Designing an antibody Fv against the iron transporter FeoA

The target was FeoA from Endozoicomonas, a small protein of the bacterial ferrous iron uptake system.

Target sequence: MTVTLGDLQTGEKAQVSAFKKAGSAYRRKLLAMGLTPGTCFTVCRVAPLGDPIQLQVRGFQLSLRRHEAAAVEVTRL

The site spanned a helix bearing arginines, two loops and parts of the neighbouring strands. The binder was an antibody Fv, with chains called VH and VL.

Starting design: VH: QVQLQESGPGLVKPSETLSLTCTVSGFTSDDDLWHWVRQAPGKGLEWLGVIAVDGNTIYNTPFTSRLTISVDTSKNQFSLKLSSVTAADTAVYYCAREYWTAFDHWGQGTLVTVSS VL: EIVLTQSPDFQSVTPKEKVTITCRASQSVLILLHWYQQKPDQSPKLLIKHISQSVSGIPSRFSGSGSGTDFTLTINSLEAEDAATYYCQQSDKFPLTFGQGTKLEIK

In silico complex, binder last:
Amino acid sequence: MTVTLGDLQTGEKAQVSAFKKAGSAYRRKLLAMGLTPGTCFTVCRVAPLGDPIQLQVRGFQLSLRRHEAAAVEVTRL
Amino acid sequence: QVQLQESGPGLVKPSETLSLTCTVSGFTSDDDLWHWVRQAPGKGLEWLGVIAVDGNTIYNTPFTSRLTISVDTSKNQFSLKLSSVTAADTAVYYCAREYWTAFDHWGQGTLVTVSS
Amino acid sequence: EIVLTQSPDFQSVTPKEKVTITCRASQSVLILLHWYQQKPDQSPKLLIKHISQSVSGIPSRFSGSGSGTDFTLTINSLEAEDAATYYCQQSDKFPLTFGQGTKLEIK
Repeated sequence: MTVTLGDLQTGEKAQVSAFKKAGSAYRRKLLAMGLTPGTCFTVCRVAPLGDPIQLQVRGFQLSLRRHEAAAVEVTRL
Repeated sequence: QVQLQESGPGLVKPSETLSLTCTVSGFTSDDDLWHWVRQAPGKGLEWLGVIAVDGNTIYNTPFTSRLTISVDTSKNQFSLKLSSVTAADTAVYYCAREYWTAFDHWGQGTLVTVSS
Repeated sequence: EIVLTQSPDFQSVTPKEKVTITCRASQSVLILLHWYQQKPDQSPKLLIKHISQSVSGIPSRFSGSGSGTDFTLTINSLEAEDAATYYCQQSDKFPLTFGQGTKLEIK
């Protein structure tokens, strides 16, 4: 089973390994913040309903919706 | 194999704009990031900024008011413009590809001298 | 900004000896620490990525280790061709930064 960013809890650290079914709109948002394969991040907050997910990546904070996070395959660090 | 080549004038007058182009050939990916790095004579490496294929940029803080990086995907080129140059901007300028966060391919570098 | 501090700045070494270069980060860079070799009048060349991962075409005498904030590049059995300046570099946080460099000379 592939682990996605959407599977992570607050405080976890992970590396991006791939993008599932990378749609142009969602992938464009992720690339704009430098969230590319090989980058590492920390999950800073997961809102009570699991959406949005806030992370620290490459020196920026990034908020992802649940469906965006589910498209990002990761390896836990 | 990815290859990068810098081109542009090697001599620029103070207060003018330094302008360089990096031409990319070989196999690339839309996930690749394209960087400019410079090295003053006898000094270390200094990161300037990065551009993604969709045109989004991030610049090193000291350069945000003077630096513009752009991409022309139809020509497989990305460019650097640094305005209002001084002698402190004399350096070898490198373009580089980031793949999986590492700079795995570099251009040969081009020396730009800022001199009156 | 993450400061990378290398040690030593300069080292004169004898061929076939083991050489160790260190890099300390002012804060964690996770696993996103890379090493480059730059020979005089040449572009930097990637030696080691992600702390310890080998790069195709790089001699096996080059290895990396460390974690978080403290990293080491090791050259086992130094060769004359290894005379160069070595840089660590972090990709965890923008702005991306390099160490100040370590120059190796062969005696």

Every structure and effect described here came from computation, and no binding was measured. Residues are numbered sequentially along each chain, not by an antibody scheme, and those without a VH or VL label belong to FeoA.

In the starting model, VH reached from Arg27 on the helix across the loop containing Thr36, Pro37 and Gly38, while VL covered Cys40 and Leu77. Both chains contacted Arg58 and Phe60. Each variant was made from the best design so far, called the incumbent, and compared with it.

1. VL F94L altered a CDR-L3 phenylalanine that lay against Arg58 and Phe60 and shared a backbone hydrogen bond with Arg58. The modelled interface deteriorated sharply. Leucine kept the hydrogen bond and both neighbours, although VH Ile58 lost contact with Phe60. The broad ring probably fitted against the arginine and phenylalanine better than a smaller, branched side chain could.

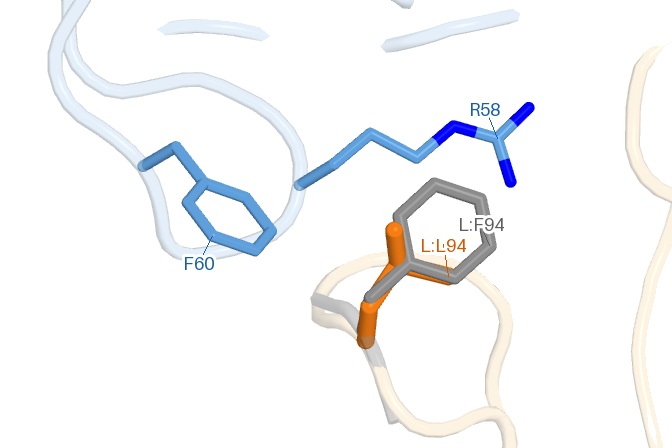
VL F94L is shown with the old side chain in gray, the new one in orange, and target Arg58 and Phe60 in blue. Each close-up shows one of several predicted models, with close polar atoms joined by dashes; the text follows the consensus of the predictions, so the two can differ.

2. VL I31F enlarged a CDR-L1 residue resting on Cys40 and Leu77. The mutation was predicted to impair binding. Phenylalanine kept both contacts and reached Gln15, and VH Asp31 gained Phe19, but VL Leu30 left Lys13 and VL Leu32 left Thr39. The ring may have made room for itself at the expense of its neighbours in the loop.

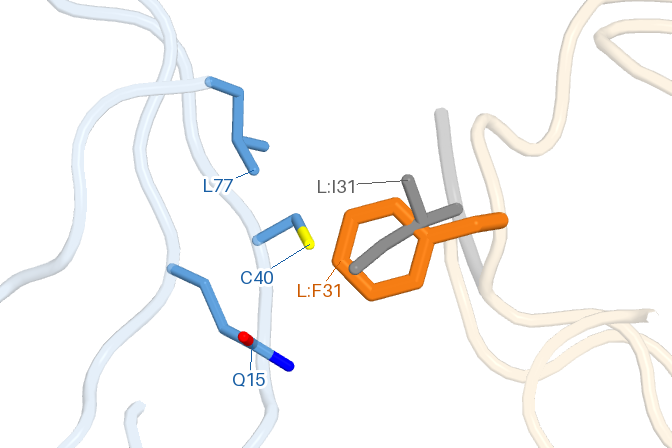
VL I31F is shown beside target Gln15, Cys40 and Leu77.

3. VH A52Y replaced a CDR-H2 alanine that had no consistent contact with FeoA. The modelled interface improved, and this variant became the incumbent. Tyrosine settled against Gly34, VH Asp30 gained a salt bridge to Arg27, and VH Asp54 took over from VH Asn56 in touching Ala32, while VL Leu32 lost Thr39. Glycine leaves the backbone exposed, so the ring probably covered a surface that alanine had been too short to reach.

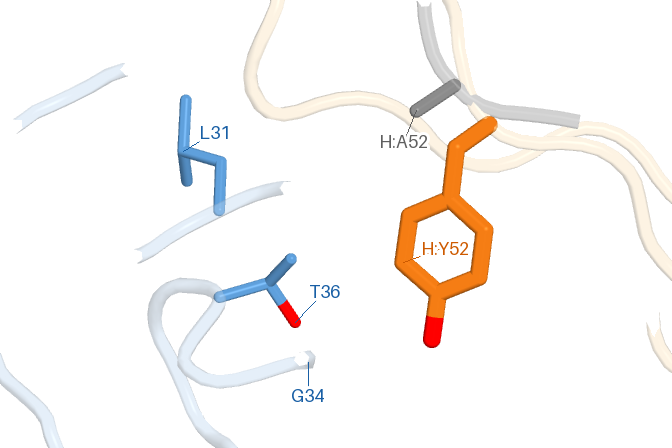
VH A52Y is shown with target Leu31, Gly34 and Thr36.

4. VL L32W put tryptophan in place of a CDR-L1 leucine that touched Cys40. It was predicted to be very harmful. The Fv could no longer be placed reliably on FeoA, so no new contacts could be assigned. One plausible explanation was that the double ring exceeded the space beside the target strand.

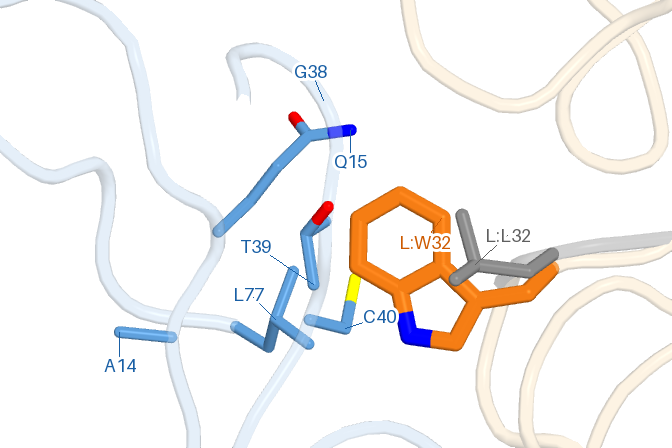
VL L32W is superimposed on the earlier design's pose, near target Gln15, Gly38, Thr39 and Cys40.

5. VL K93Y changed a CDR-L3 lysine lying along Arg58. This mutation was predicted to impair binding severely, and the model gave no dependable arrangement of the complex. The residues on either side both made backbone hydrogen bonds to Arg58, so a rigid ring between them may have disturbed a loop shape that a flexible side chain allowed.

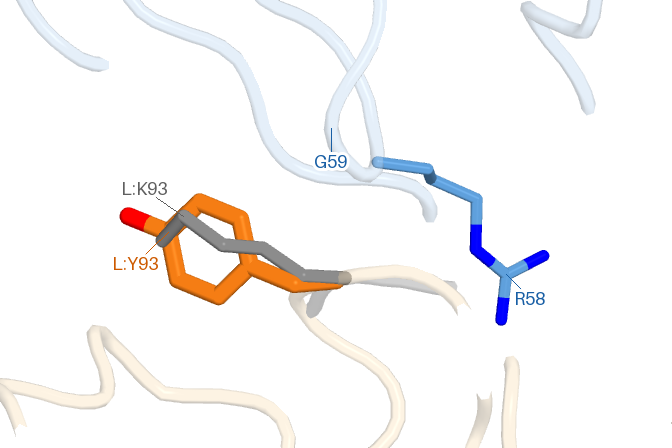
VL K93Y is overlaid on the earlier design's pose, with target Arg58 and Gly59.

6. VH D30E lengthened a CDR-H1 aspartate that, in this comparison, formed salt bridges with Arg27 and Arg28. The change was predicted to be harmless but brought no gain, and the incumbent stayed. Glutamate paired with Arg28 only. A negative charge near the helix may have mattered more than the exact pairing.

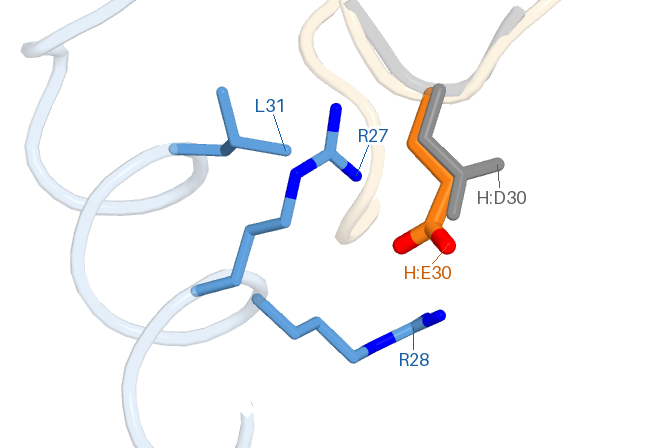
VH D30E is shown with target Arg27, Arg28 and Leu31.

7. VH L33I + VL L32F + VL F94R changed three contact residues. VH Leu33 had touched Thr36, VL Leu32 had touched Cys40, and VL Phe94 had engaged Arg58 and Phe60. The modelled interface deteriorated greatly, and no trustworthy placement emerged. Both VL mutations were suspects, since one again put a ring at position 32 and the other brought a positive charge towards Arg58. The effects of the three could not be separated.

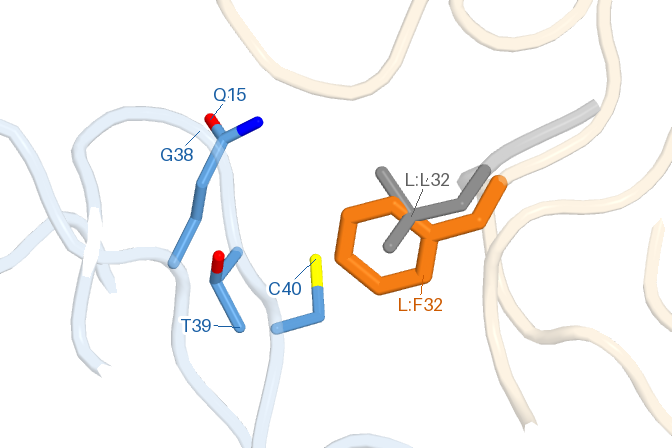
VL L32F is superimposed on the earlier design's pose, beside target Gln15, Gly38, Thr39 and Cys40.

8. VL S91F replaced a small CDR-L3 residue whose backbone formed a hydrogen bond to Arg58. The mutation was predicted to be strongly harmful. Phenylalanine only grazed Arg58, and the hydrogen bond disappeared, as did the one from the backbone of VL Asp92. VH Thr101 gained a hydrogen bond to the Gly38 backbone and contact with Thr39, which did not compensate. The added bulk probably pushed the loop out of position around Arg58.

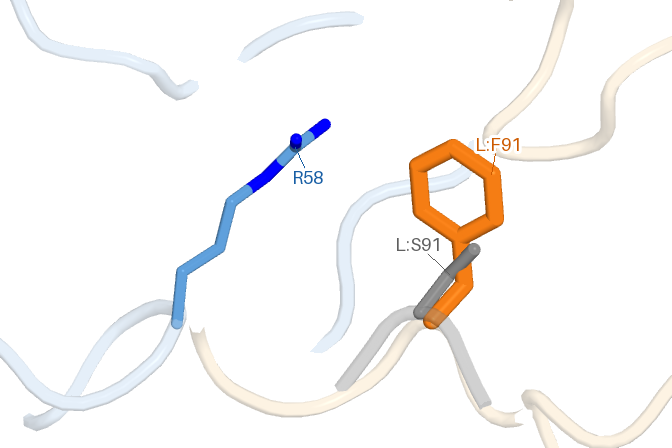
VL S91F is shown next to target Arg58.

9. VH Y52A + VL V55L + VL S91A removed the tyrosine on Gly34, altered a CDR-L2 valine with no regular target contact, and trimmed the serine whose backbone bonded to Arg58. Together they were predicted to impair binding. Neither VH Ala52 nor VL Leu55 made a lasting contact, whereas VL Ala91 kept the hydrogen bond. VH Asp30 lost Arg27 and VH Asp54 lost Ala32, while VH Asn56 returned to Ala32 and VL Leu32 to Thr39. This largely reversed variant 3, which made the missing tyrosine the likeliest cause.

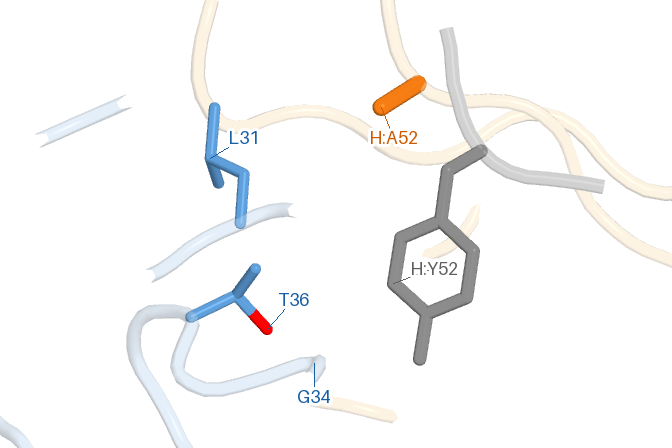
VH Y52A is shown with target Leu31, Gly34 and Thr36.

10. VH D31E + VL S91A + VL K93Q involved both the helix and the Arg58 loop. VH Asp31 had paired with Arg27 and touched Pro37, VL Ser91 had bonded to Arg58 through its backbone, and VL Lys93 had rested against that arginine. The combination was predicted to improve binding, and all three mutations entered the incumbent. VH Glu31 kept the salt bridge and Pro37 while adding packing against Arg27 and Leu31. VL Ala91 retained its hydrogen bond, and VL Gln93 touched Arg58 and Gly59. The longer acid may have covered more of the helix, and removing a positive charge beside Arg58 may have eased repulsion, but no single mutation could be credited.

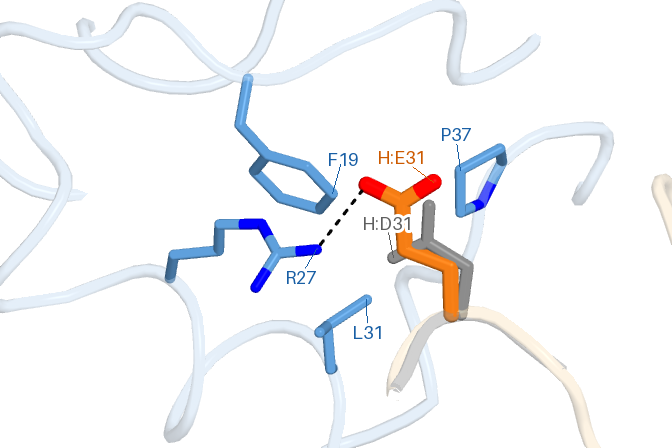
VH D31E is shown among target Phe19, Arg27, Leu31 and Pro37.

11. VH E98D + VH T101V + VL L32V shortened the CDR-H3 glutamate paired with Arg58, exchanged a hydroxyl for a methyl on the threonine touching Gly38, and shrank the leucine on Cys40. The modelled interface deteriorated badly, leaving the position of the Fv uncertain. Aspartate may have been too short to reach Arg58, although either valine could also have been responsible.

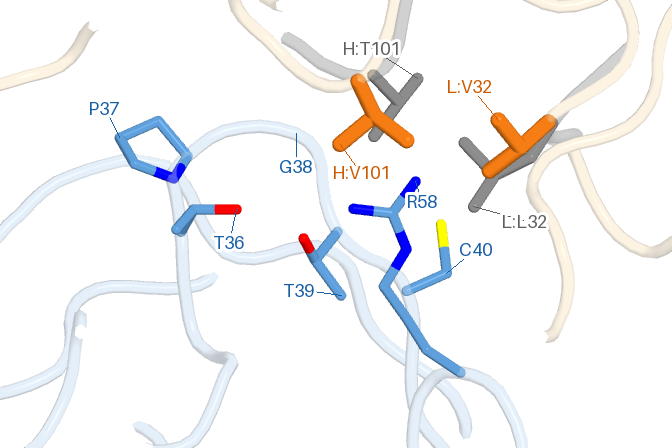
VH T101V + VL L32V is overlaid on the earlier design's pose, with target Thr36 to Cys40 and Arg58.

12. VL L32Q gave a polar side chain to the position where leucine touched Cys40. It was predicted to be helpful and was carried forward. Glutamine kept that contact and added a hydrogen bond to the Gly38 backbone. Elsewhere, VH Asn56 bonded to the Ala32 backbone, while VL Asp92 lost its backbone bond to Arg58. A slender, flexible amide apparently fitted where tryptophan had not, and could satisfy a backbone group that leucine could not.

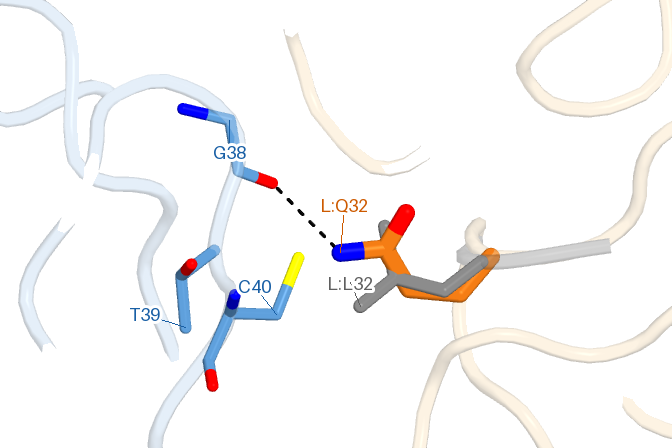
VL L32Q is shown with target Gly38, Thr39 and Cys40.

13. VH T28I + VH I58V + VL D92E changed a CDR-H1 threonine with no persistent contact, a CDR-H2 isoleucine on Phe60, and a CDR-L3 aspartate that now only brushed Cys40, Arg58 and Gly59. Predicted binding was essentially unchanged, so the incumbent stood. VH Ile28 and VH Val58 made no consistent contacts, VL Glu92 skimmed Cys40 and Arg58, and VH Tyr52 lost a contact it had with Thr36. The lost contacts appeared to contribute little, unless opposing effects cancelled.

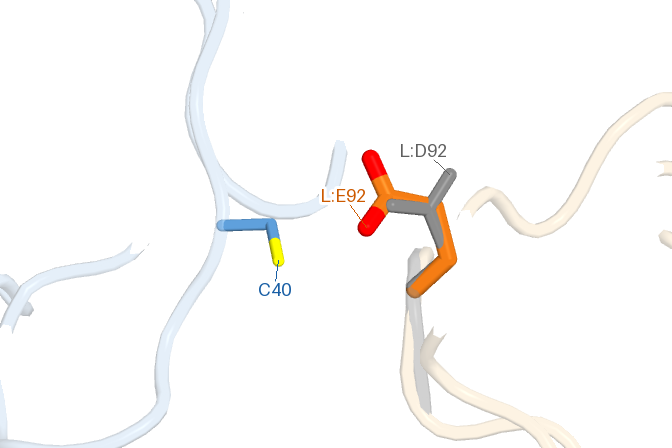
VL D92E is shown near target Cys40.

14. VH I58V alone removed one carbon from the isoleucine touching Phe60. The modelled interface neither improved nor deteriorated appreciably, and the mutation was not kept. Valine no longer held steady contact with Phe60, which suggested that this piece of packing was dispensable. Its loss was therefore unlikely to explain variant 1.

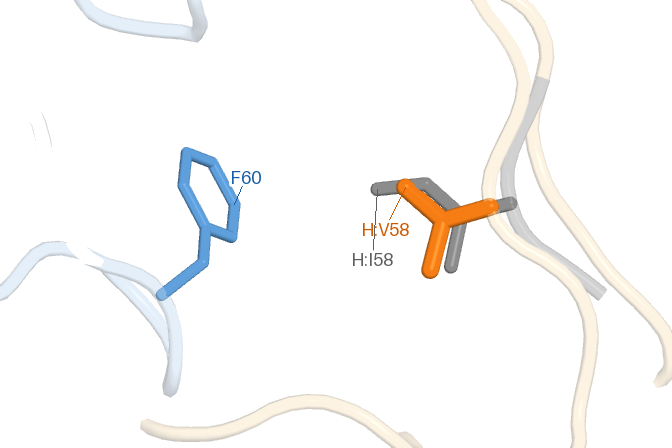
VH I58V is shown beside target Phe60.

15. VH I58V + VH F103L + VL D92E again altered the isoleucine on Phe60 and the aspartate brushing Cys40, Arg58 and Gly59, along with a CDR-H3 phenylalanine that had no regular target contact. The set was predicted to be harmless, with no advantage over the incumbent. VH Leu103 stayed out of contact and VL Glu92 remained marginal. VH Val58 did touch Phe60 this time, a further sign that the contact made little difference.

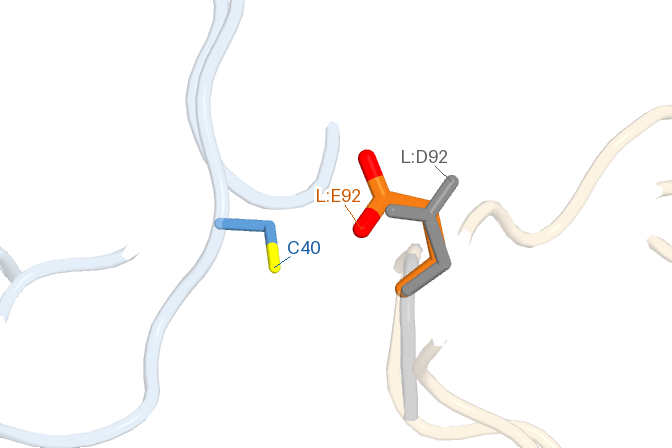
VL D92E is drawn with target Cys40.

The best design overall was variant 12, which carried VH D31E + VH A52Y + VL L32Q + VL S91A + VL K93Q. Its interface was modelled with confidence and was predicted to be greatly improved over the start.

Final design: VH: QVQLQESGPGLVKPSETLSLTCTVSGFTSDEDLWHWVRQAPGKGLEWLGVIYVDGNTIYNTPFTSRLTISVDTSKNQFSLKLSSVTAADTAVYYCAREYWTAFDHWGQGTLVTVSS VL: EIVLTQSPDFQSVTPKEKVTITCRASQSVLIQLHWYQQKPDQSPKLLIKHISQSVSGIPSRFSGSGSGTDFTLTINSLEAEDAATYYCQQADQFPLTFGQGTKLEIK

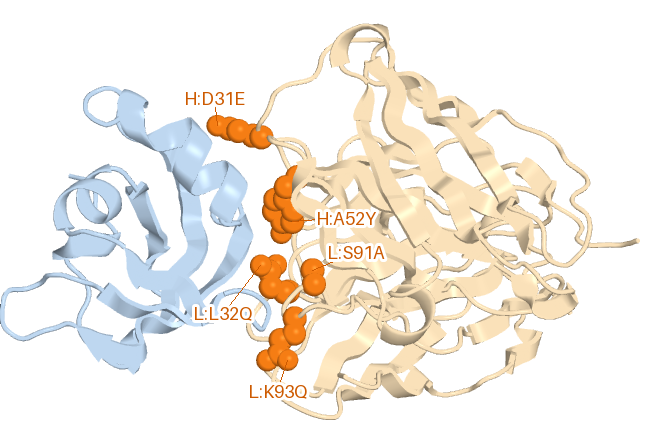
The whole final complex is shown with FeoA in pale blue, the Fv in pale orange, and the side chains that differ from the start as orange spheres.

The predictions favored a binder that closely surrounded Arg58. VH Glu98 supplied the opposite charge, the backbones of VL residues 91 and 94 supplied hydrogen bonds, and VL Phe94 lay against Arg58 and Phe60. This region preferred an aromatic ring at VL 94, a small residue at VL 91 and a flexible one, such as glutamine, at VL 93.

Along the helix, the favored design placed acids at VH 30, 31 and 54 opposite Arg27 and Arg28, with either acid acceptable at VH 30. The clearest individual gains came at the target's glycines, where tyrosine at VH 52 covered Gly34 and glutamine at VL 32 bonded to the backbone of Gly38. VH Trp100 also covered Pro37 and Gly38, although its importance was never tested. VH 58 tolerated valine, and VL 92 appeared to tolerate glutamate.

The predictions argued against aromatic rings at VL 31, 32, 91 and 93, and against giving up the ring at VL 94. An added ring helped where a small residue had left target surface uncovered, but was harmful at the VL positions that already met FeoA.